The target is the ribosome recycling factor domain-containing protein from Trypanosomatidae.

Target sequence: MGKTRDQRESREQLAQEAQVMVSEDFPEELEAIYAKTSEKANISAMKVLNMAKCLELLEVEVAGGHTVLLVKVAQVVKTGTTTIEITPNSASFGNAILQRVSRFDSALQVSKEGTKIRVVIPPITTARRDRTVAEVSNLISTFRQRVKQSRTKAVKVLQDAGLDDGVQQELTALVDSTANAFVEEKAAELELLSEEVMSMGIDESDVAAGR

Starting minibinder sequence: MSERVREEAEALFENNPEFSAVNSAMARSFGGPKFDDLMEELVRLLREEGFTRREARRIAQERRNKIFAALRRS

The two are predicted to dock like this:
């Protein structure tokens, strides 16, 4: 009564714990992997799609080691197709803003003009759009590999969990189907971001416009 | 995750000031280090509303994607 019933109850507890891992912990880990990938892809795309918003959201270090959002200490205005003007709320923020913006992207031409900071954005060429799309494609490849690694780790946990063979096979199949569906869905979302970048108009003054 | 769960979560973002405040803070934290902390806060708030762990994580990521899309278009 005691030992056989206790062993059966212990195996049932192990199966329940494995079920929670597969149904809760594993999907949660996949979402964390995607969150990091999505952030990097969106930063890369935003530099092409909306540089002014990128600048507004920069954190600028001010006196005393505190950081604040640029938009809280300056006004950011797009003044032309390739120009942004940043007007600090106080002249004391000027150098910190200048340094932070210069560090954000070396392709920006940043200069102080009186109390204002002028930013010249590189024109959107075919080559620049293609490079951004390639960056997103590489991030998708890294994402696939990280999900594969997470799947392998979860399967290893199931192998070592002391589960009945039928339960282990069922949970492994669920891990695989969960991973495959997740990758298909999320890769498609990131491909849509690439399509958004490719739909931008190009500045034909630069390159293989070949006149 | 079911369409009913998504609709319940959207109602929170529209009608609950705490959820609206976290959404605004996430939008201001794009590309910064505080975003992960805000994602965890959002998951905690959703869990307190009765969503499962999986649902809360999925809703938080979908909300994050909506924030990014809005920023790209703004």

Every structure and binding effect described here is a computational prediction, not a measurement.

## Design 1: F30V

The binder mutation F30V is computed to be strongly unfavorable. F30 reaches from a loop to lie against the target's N42, I43, M46 and L57, and with valine the binder can no longer be placed reliably. The short side chain probably cannot cover this mostly hydrophobic patch. The starting sequence remains the template, the design on which further mutations are made.

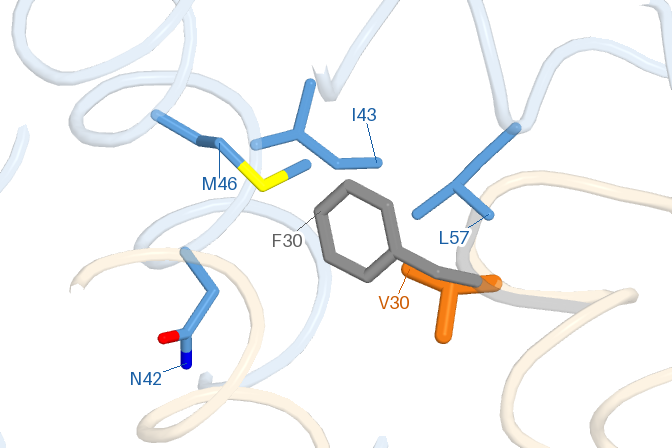
F30V, with the old side chain in gray, the new one in orange, and target residues N42, I43, M46 and L57 in blue. Only one of the repeated predictions is pictured each time, with dashes for its possible hydrogen bonds; some don't hold up in repeat predictions, and the text doesn't count them.

## Design 2: F68M

F68M, in the binder's fourth helix, gives a much poorer predicted binder and is dropped. The original ring rests against target residues E39 and N42, whereas the variant has no dependable binding mode. Methionine is also hydrophobic, so the ring's flat, rigid shape may be what matters.

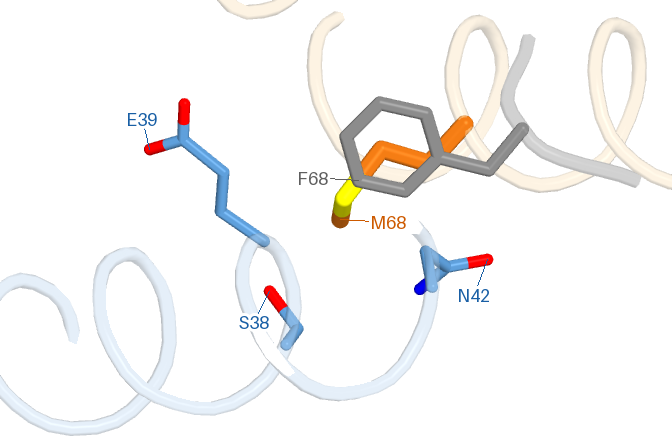
F68M beside target residues S38, E39 and N42.

## Design 3: L71F

With L71F, the computed effect is again highly unfavorable. Near the end of helix 4, L71 fits against the target's M46, K53 and L57, while its backbone hydrogen-bonds to N50. The variant's placement is uncertain, perhaps because this site cannot accommodate a larger, stiffer side chain. Leucine stays.

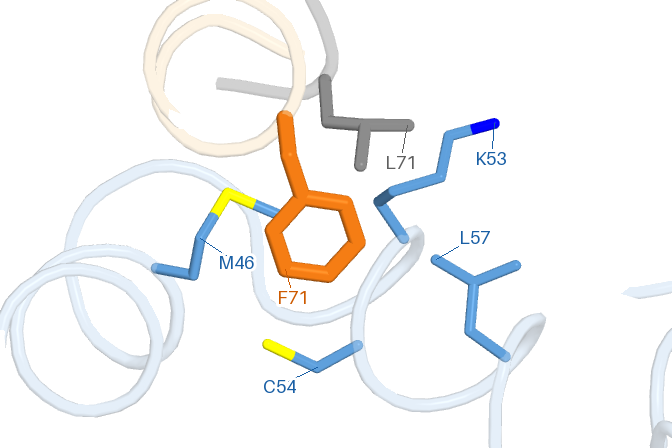
L71F laid onto the template's pose, with target residues M46, K53, C54 and L57.

## Design 4: R28I

R28I is computed to be about neutral. Arginine and isoleucine both touch target L69 from helix 2, suggesting that this contact does not need a charge. Elsewhere, binder R54 loses its contact with target P27. The template is unchanged.

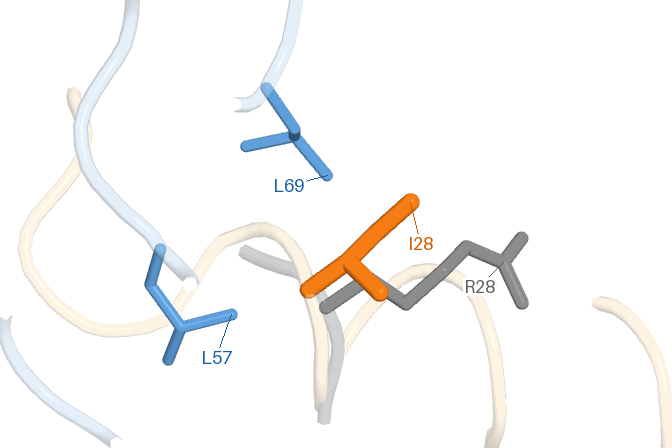
R28I near target residues L57 and L69.

## Design 5: F68D

The F68D design is a far poorer predicted binder, with no trustworthy position on the target, and is discarded. Aspartate removes the ring that meets target E39 and N42 and would put a negative charge beside that glutamate. Both lost packing and repulsion could contribute.

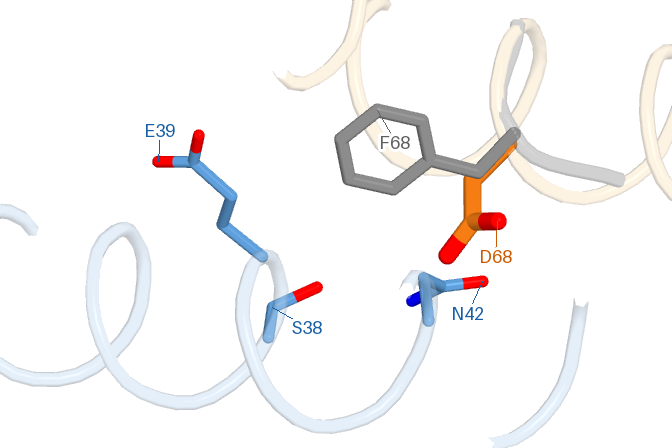
F68D superimposed on the template's pose, with target residues S38, E39 and N42.

## Design 6: R72Y

R72Y is computed to be very unfavorable and is not kept. In helix 4, R72 lies along the target's M46, L49, L193 and E196, hydrogen-bonds to N42 and forms a salt bridge with E196. Arginine suits such a mixed site because it pairs a nonpolar stem with a charged tip. Tyrosine lacks that combination, which may be why the modelled complex becomes unreliable.

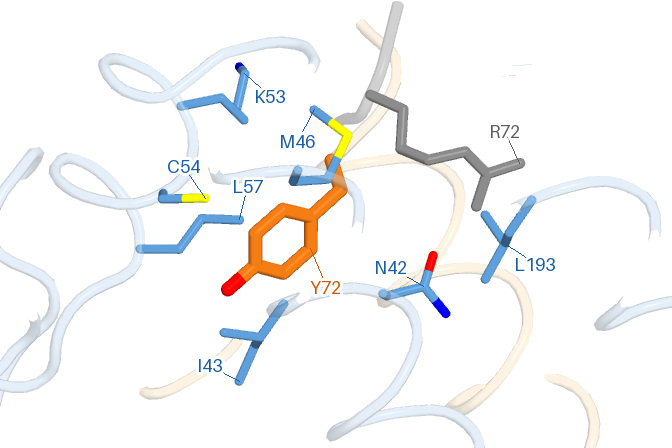
R72Y with target residues including N42, M46, L57 and L193.

## Design 7: P33Q and R72L

Together, P33Q and R72L make a much poorer predicted binder, and neither is retained. The binder's loop residue P33 only grazes target E59, while leucine at position 72 cannot reproduce arginine's bonds to target N42 and E196. R72L is thus the likelier cause, but the pairing and the uncertain placement leave this unresolved.

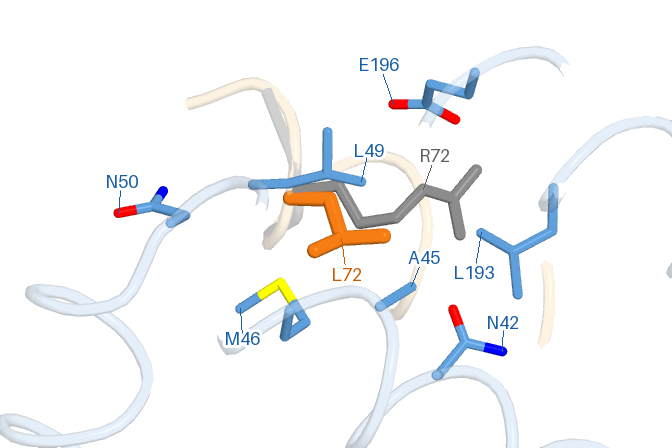
R72L laid onto the template's pose, with target residues including N42, M46, L49, L193 and E196.

## Design 8: S20V and Q61N

The combination of S20V and Q61N is computed to be favorable. Position 20, in helix 2, makes no lasting target contact with either side chain. In helix 4, Q61 leans on the target's Y34 and A35; the shorter asparagine stays against Y34 and hydrogen-bonds to both the backbone and side chain of target E31.

Nearby, binder R57 gains contact with E31, while binder R64 and N65 gain hydrogen bonds to target S38 and Y34, respectively. A better-aligned polar network is a plausible explanation, though neither mutation is tested alone. Both enter the template.

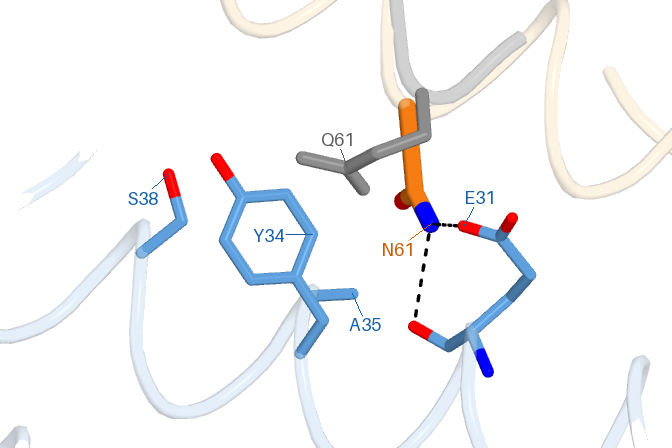
Q61N among target residues E31, Y34, A35 and S38.

## Design 9: R53M

Compared with the new template, R53M yields a far poorer predicted binder. R53, in helix 4, forms salt bridges with target D25 and E28 and a backbone hydrogen bond to E24. Methionine keeps only a contact with E28, and neighboring binder R54 loses its hold on target E24 and P27. This acidic patch appears to call for a positive charge, and arginine stays.

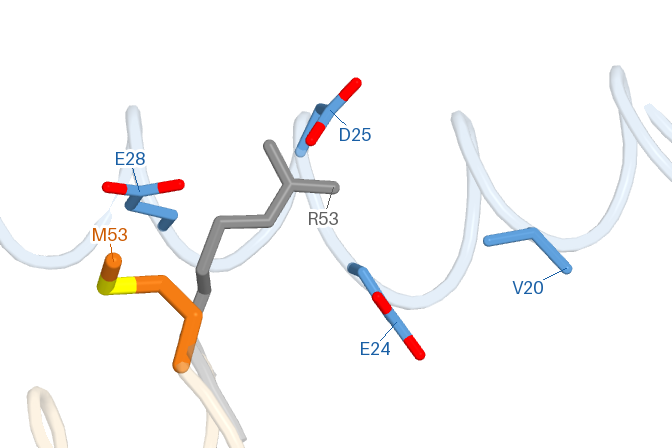
R53M facing target residues V20, E24, D25 and E28.

## Design 10: N65Y and F68L

Pairing N65Y with F68L is computed to be strongly unfavorable, and the template stands. These helix 4 mutations replace an amide that hydrogen-bonds to target Y34 and S38 and the ring that meets E39 and N42. Tyrosine may be too bulky for its site, but the variant has no reliable geometry, and the two effects cannot be separated here.

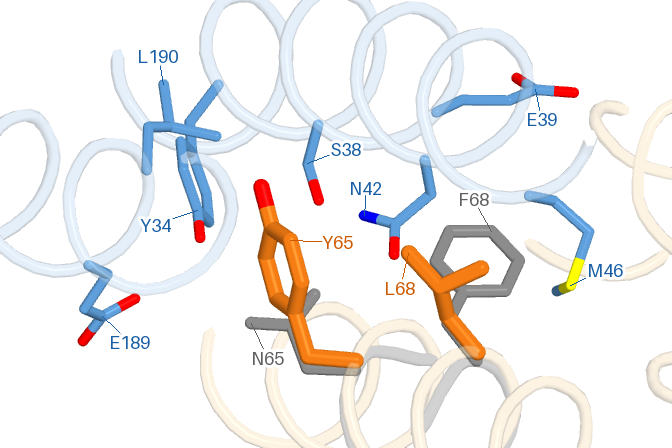
N65Y and F68L overlaid on the template's pose, with target residues including Y34, S38, E39 and N42.

## Design 11: R72F and S74A

The design carrying R72F and S74A is a much poorer predicted binder and is set aside. Its position on the target is doubtful. In the template, the terminal S74 only brushes target N50 and K53, so suspicion falls mainly on R72F, without proof. Like tyrosine and leucine, phenylalanine cannot form the salt bridge to target E196.

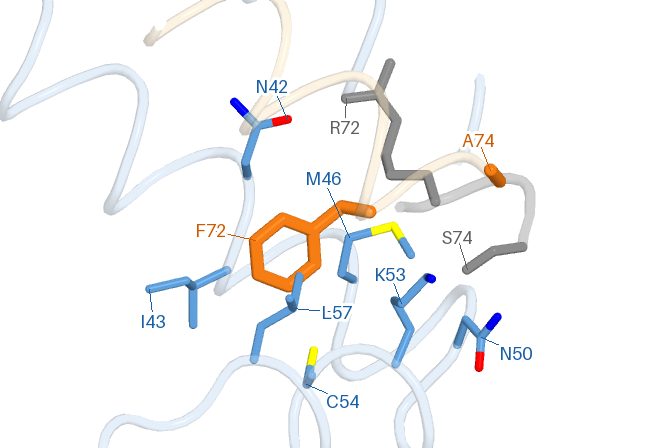
R72F and S74A with target residues including N42, M46, N50 and K53.

## Design 12: F68L

On its own, F68L is computed to be highly unfavorable, so the loss in design 10 need not come from N65Y. Once more, replacing the ring beside target E39 and N42 leaves no convincing complex. Methionine, aspartate and leucine all fare badly, suggesting a need for a broad aromatic face. The template keeps F68.

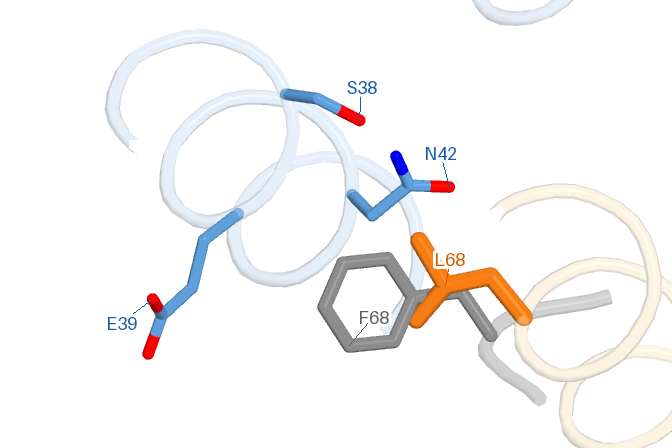
F68L next to target residues S38, E39 and N42.

## Design 13: R54V

R54V produces a better predicted binder. In helix 4, R54 touches target P27 and makes a backbone hydrogen bond to E24. Valine gives up that bond but nestles against both residues. Binder R53 also gains a salt bridge to E24, and binder N61 now meets target A35. A compact nonpolar group may suit the proline ring and let the helix settle more closely. R54V joins the template.

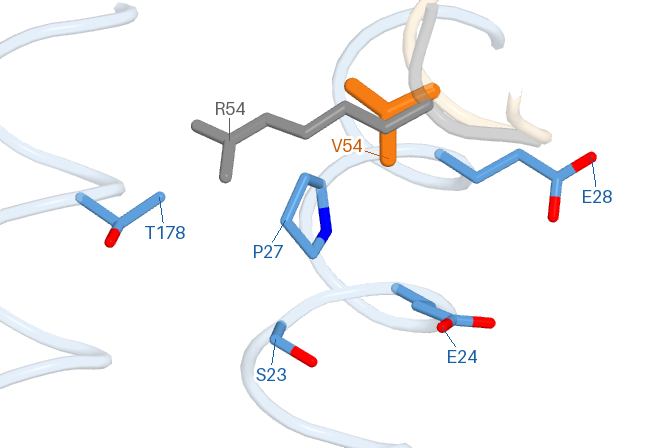
R54V with target residues including S23, E24, P27 and E28.

## Design 14: K34L

K34L leaves predicted binding essentially unchanged. K34, in helix 3, has no persistent target contact, whereas leucine meets the target's E59, T67, V68 and L69 and bonds to E59 through its backbone. Binder S29 and F35 also gain hydrogen bonds to E59, and binder F30 reaches target C54, while binder R64 loses contact with target A35. More contacts need not mean a better predicted binder, and the mutation is not adopted.

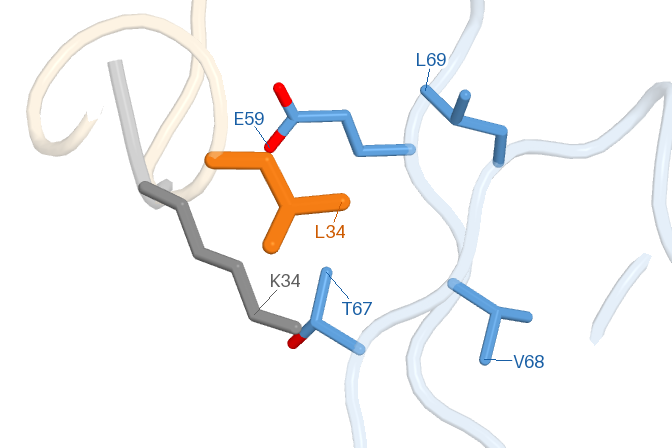
K34L alongside target residues E59, T67, V68 and L69.

## Design 15: R28A and P33E

R28A and P33E are together computed to be roughly neutral. Alanine only skims target L57 and L69, and the new loop glutamate sits near the like-charged target E59. Both changes look costly, so the result suggests that these positions contribute little. Neither is carried forward.

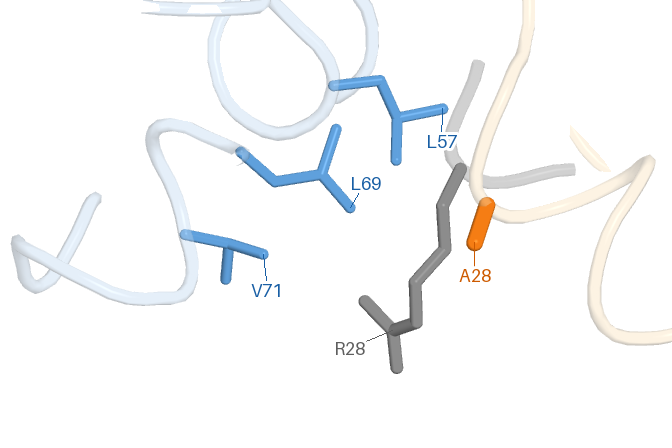
R28A near target residues L57, L69 and V71.

## Design 16: R64A

R64A is computed to be favorable and becomes part of the template. From helix 4, R64 touches target A35 and hydrogen-bonds to S38, while alanine makes no consistent contact. Elsewhere, binder F35 now meets target E39, and the backbone of binder S74 bonds to target N50. The local contacts do not explain the gain, although removing a long side chain may help other parts of the interface seat.

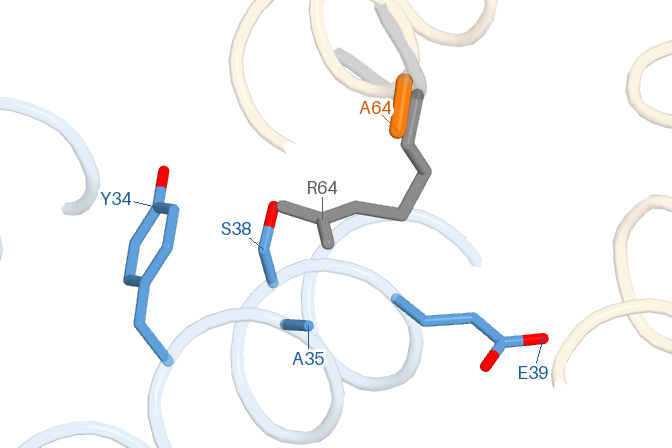
R64A opposite target residues Y34, A35, S38 and E39.

## Design 17: R73H

With R73H, the design is neither a better nor a poorer predicted binder. R73, at the end of helix 4, has no regular partner on the target, while histidine hydrogen-bonds to target E196. That bond may do little more than replace one to water. The template keeps arginine.

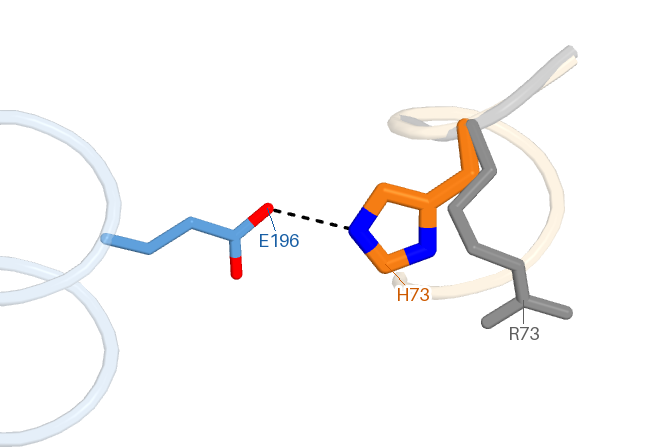
R73H beside target residue E196.

## The resulting binder

Design 16 is the best overall. It carries S20V, R54V, Q61N and R64A and is a far better predicted binder than the starting sequence, with a confidently modelled interface.

Final sequence: MSERVREEAEALFENNPEFVAVNSAMARSFGGPKFDDLMEELVRLLREEGFTRVEARRIANERANKIFAALRRS

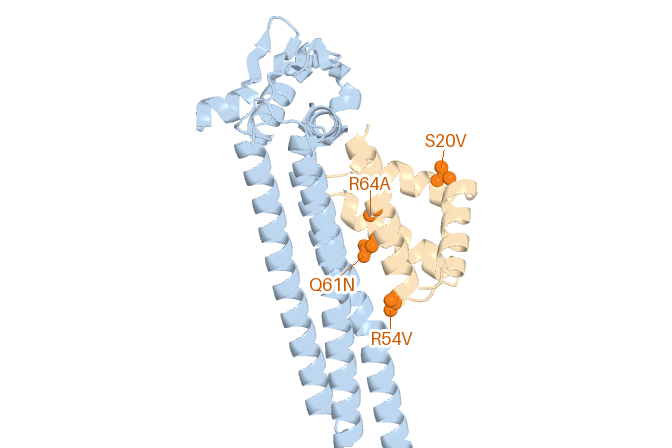
The final complex, with the target in pale blue, the binder in pale orange and side chains that differ from the start as orange spheres.

## What the predictions favor

The predictions favor an interface carried mainly by the binder's fourth helix. At one end, the positive R53, R57 and R58 face the target's acidic E24, D25, E28 and E31, with a compact valine at binder position 54 against target P27. In the middle, the short amides N61 and N65 hydrogen-bond to target E31, Y34 and S38, although N61 is only tested together with V20. Alanine is preferred to arginine at binder position 64.

At the other end, the favored binder side chains are aromatic F68 against target E39 and N42, aliphatic L71 against target M46 and L57, and R72, which combines nonpolar packing with a salt bridge to target E196. The binder's loop residue F30 adds a large ring over target I43, M46 and L57.

The changes to avoid are shrinking F30, removing the F68 ring, enlarging L71, and putting uncharged residues in place of R53 or R72. The mutations tried at binder positions 28, 34 and 73, and glutamate at 33, are tolerated but bring no predicted gain, even where they add contacts.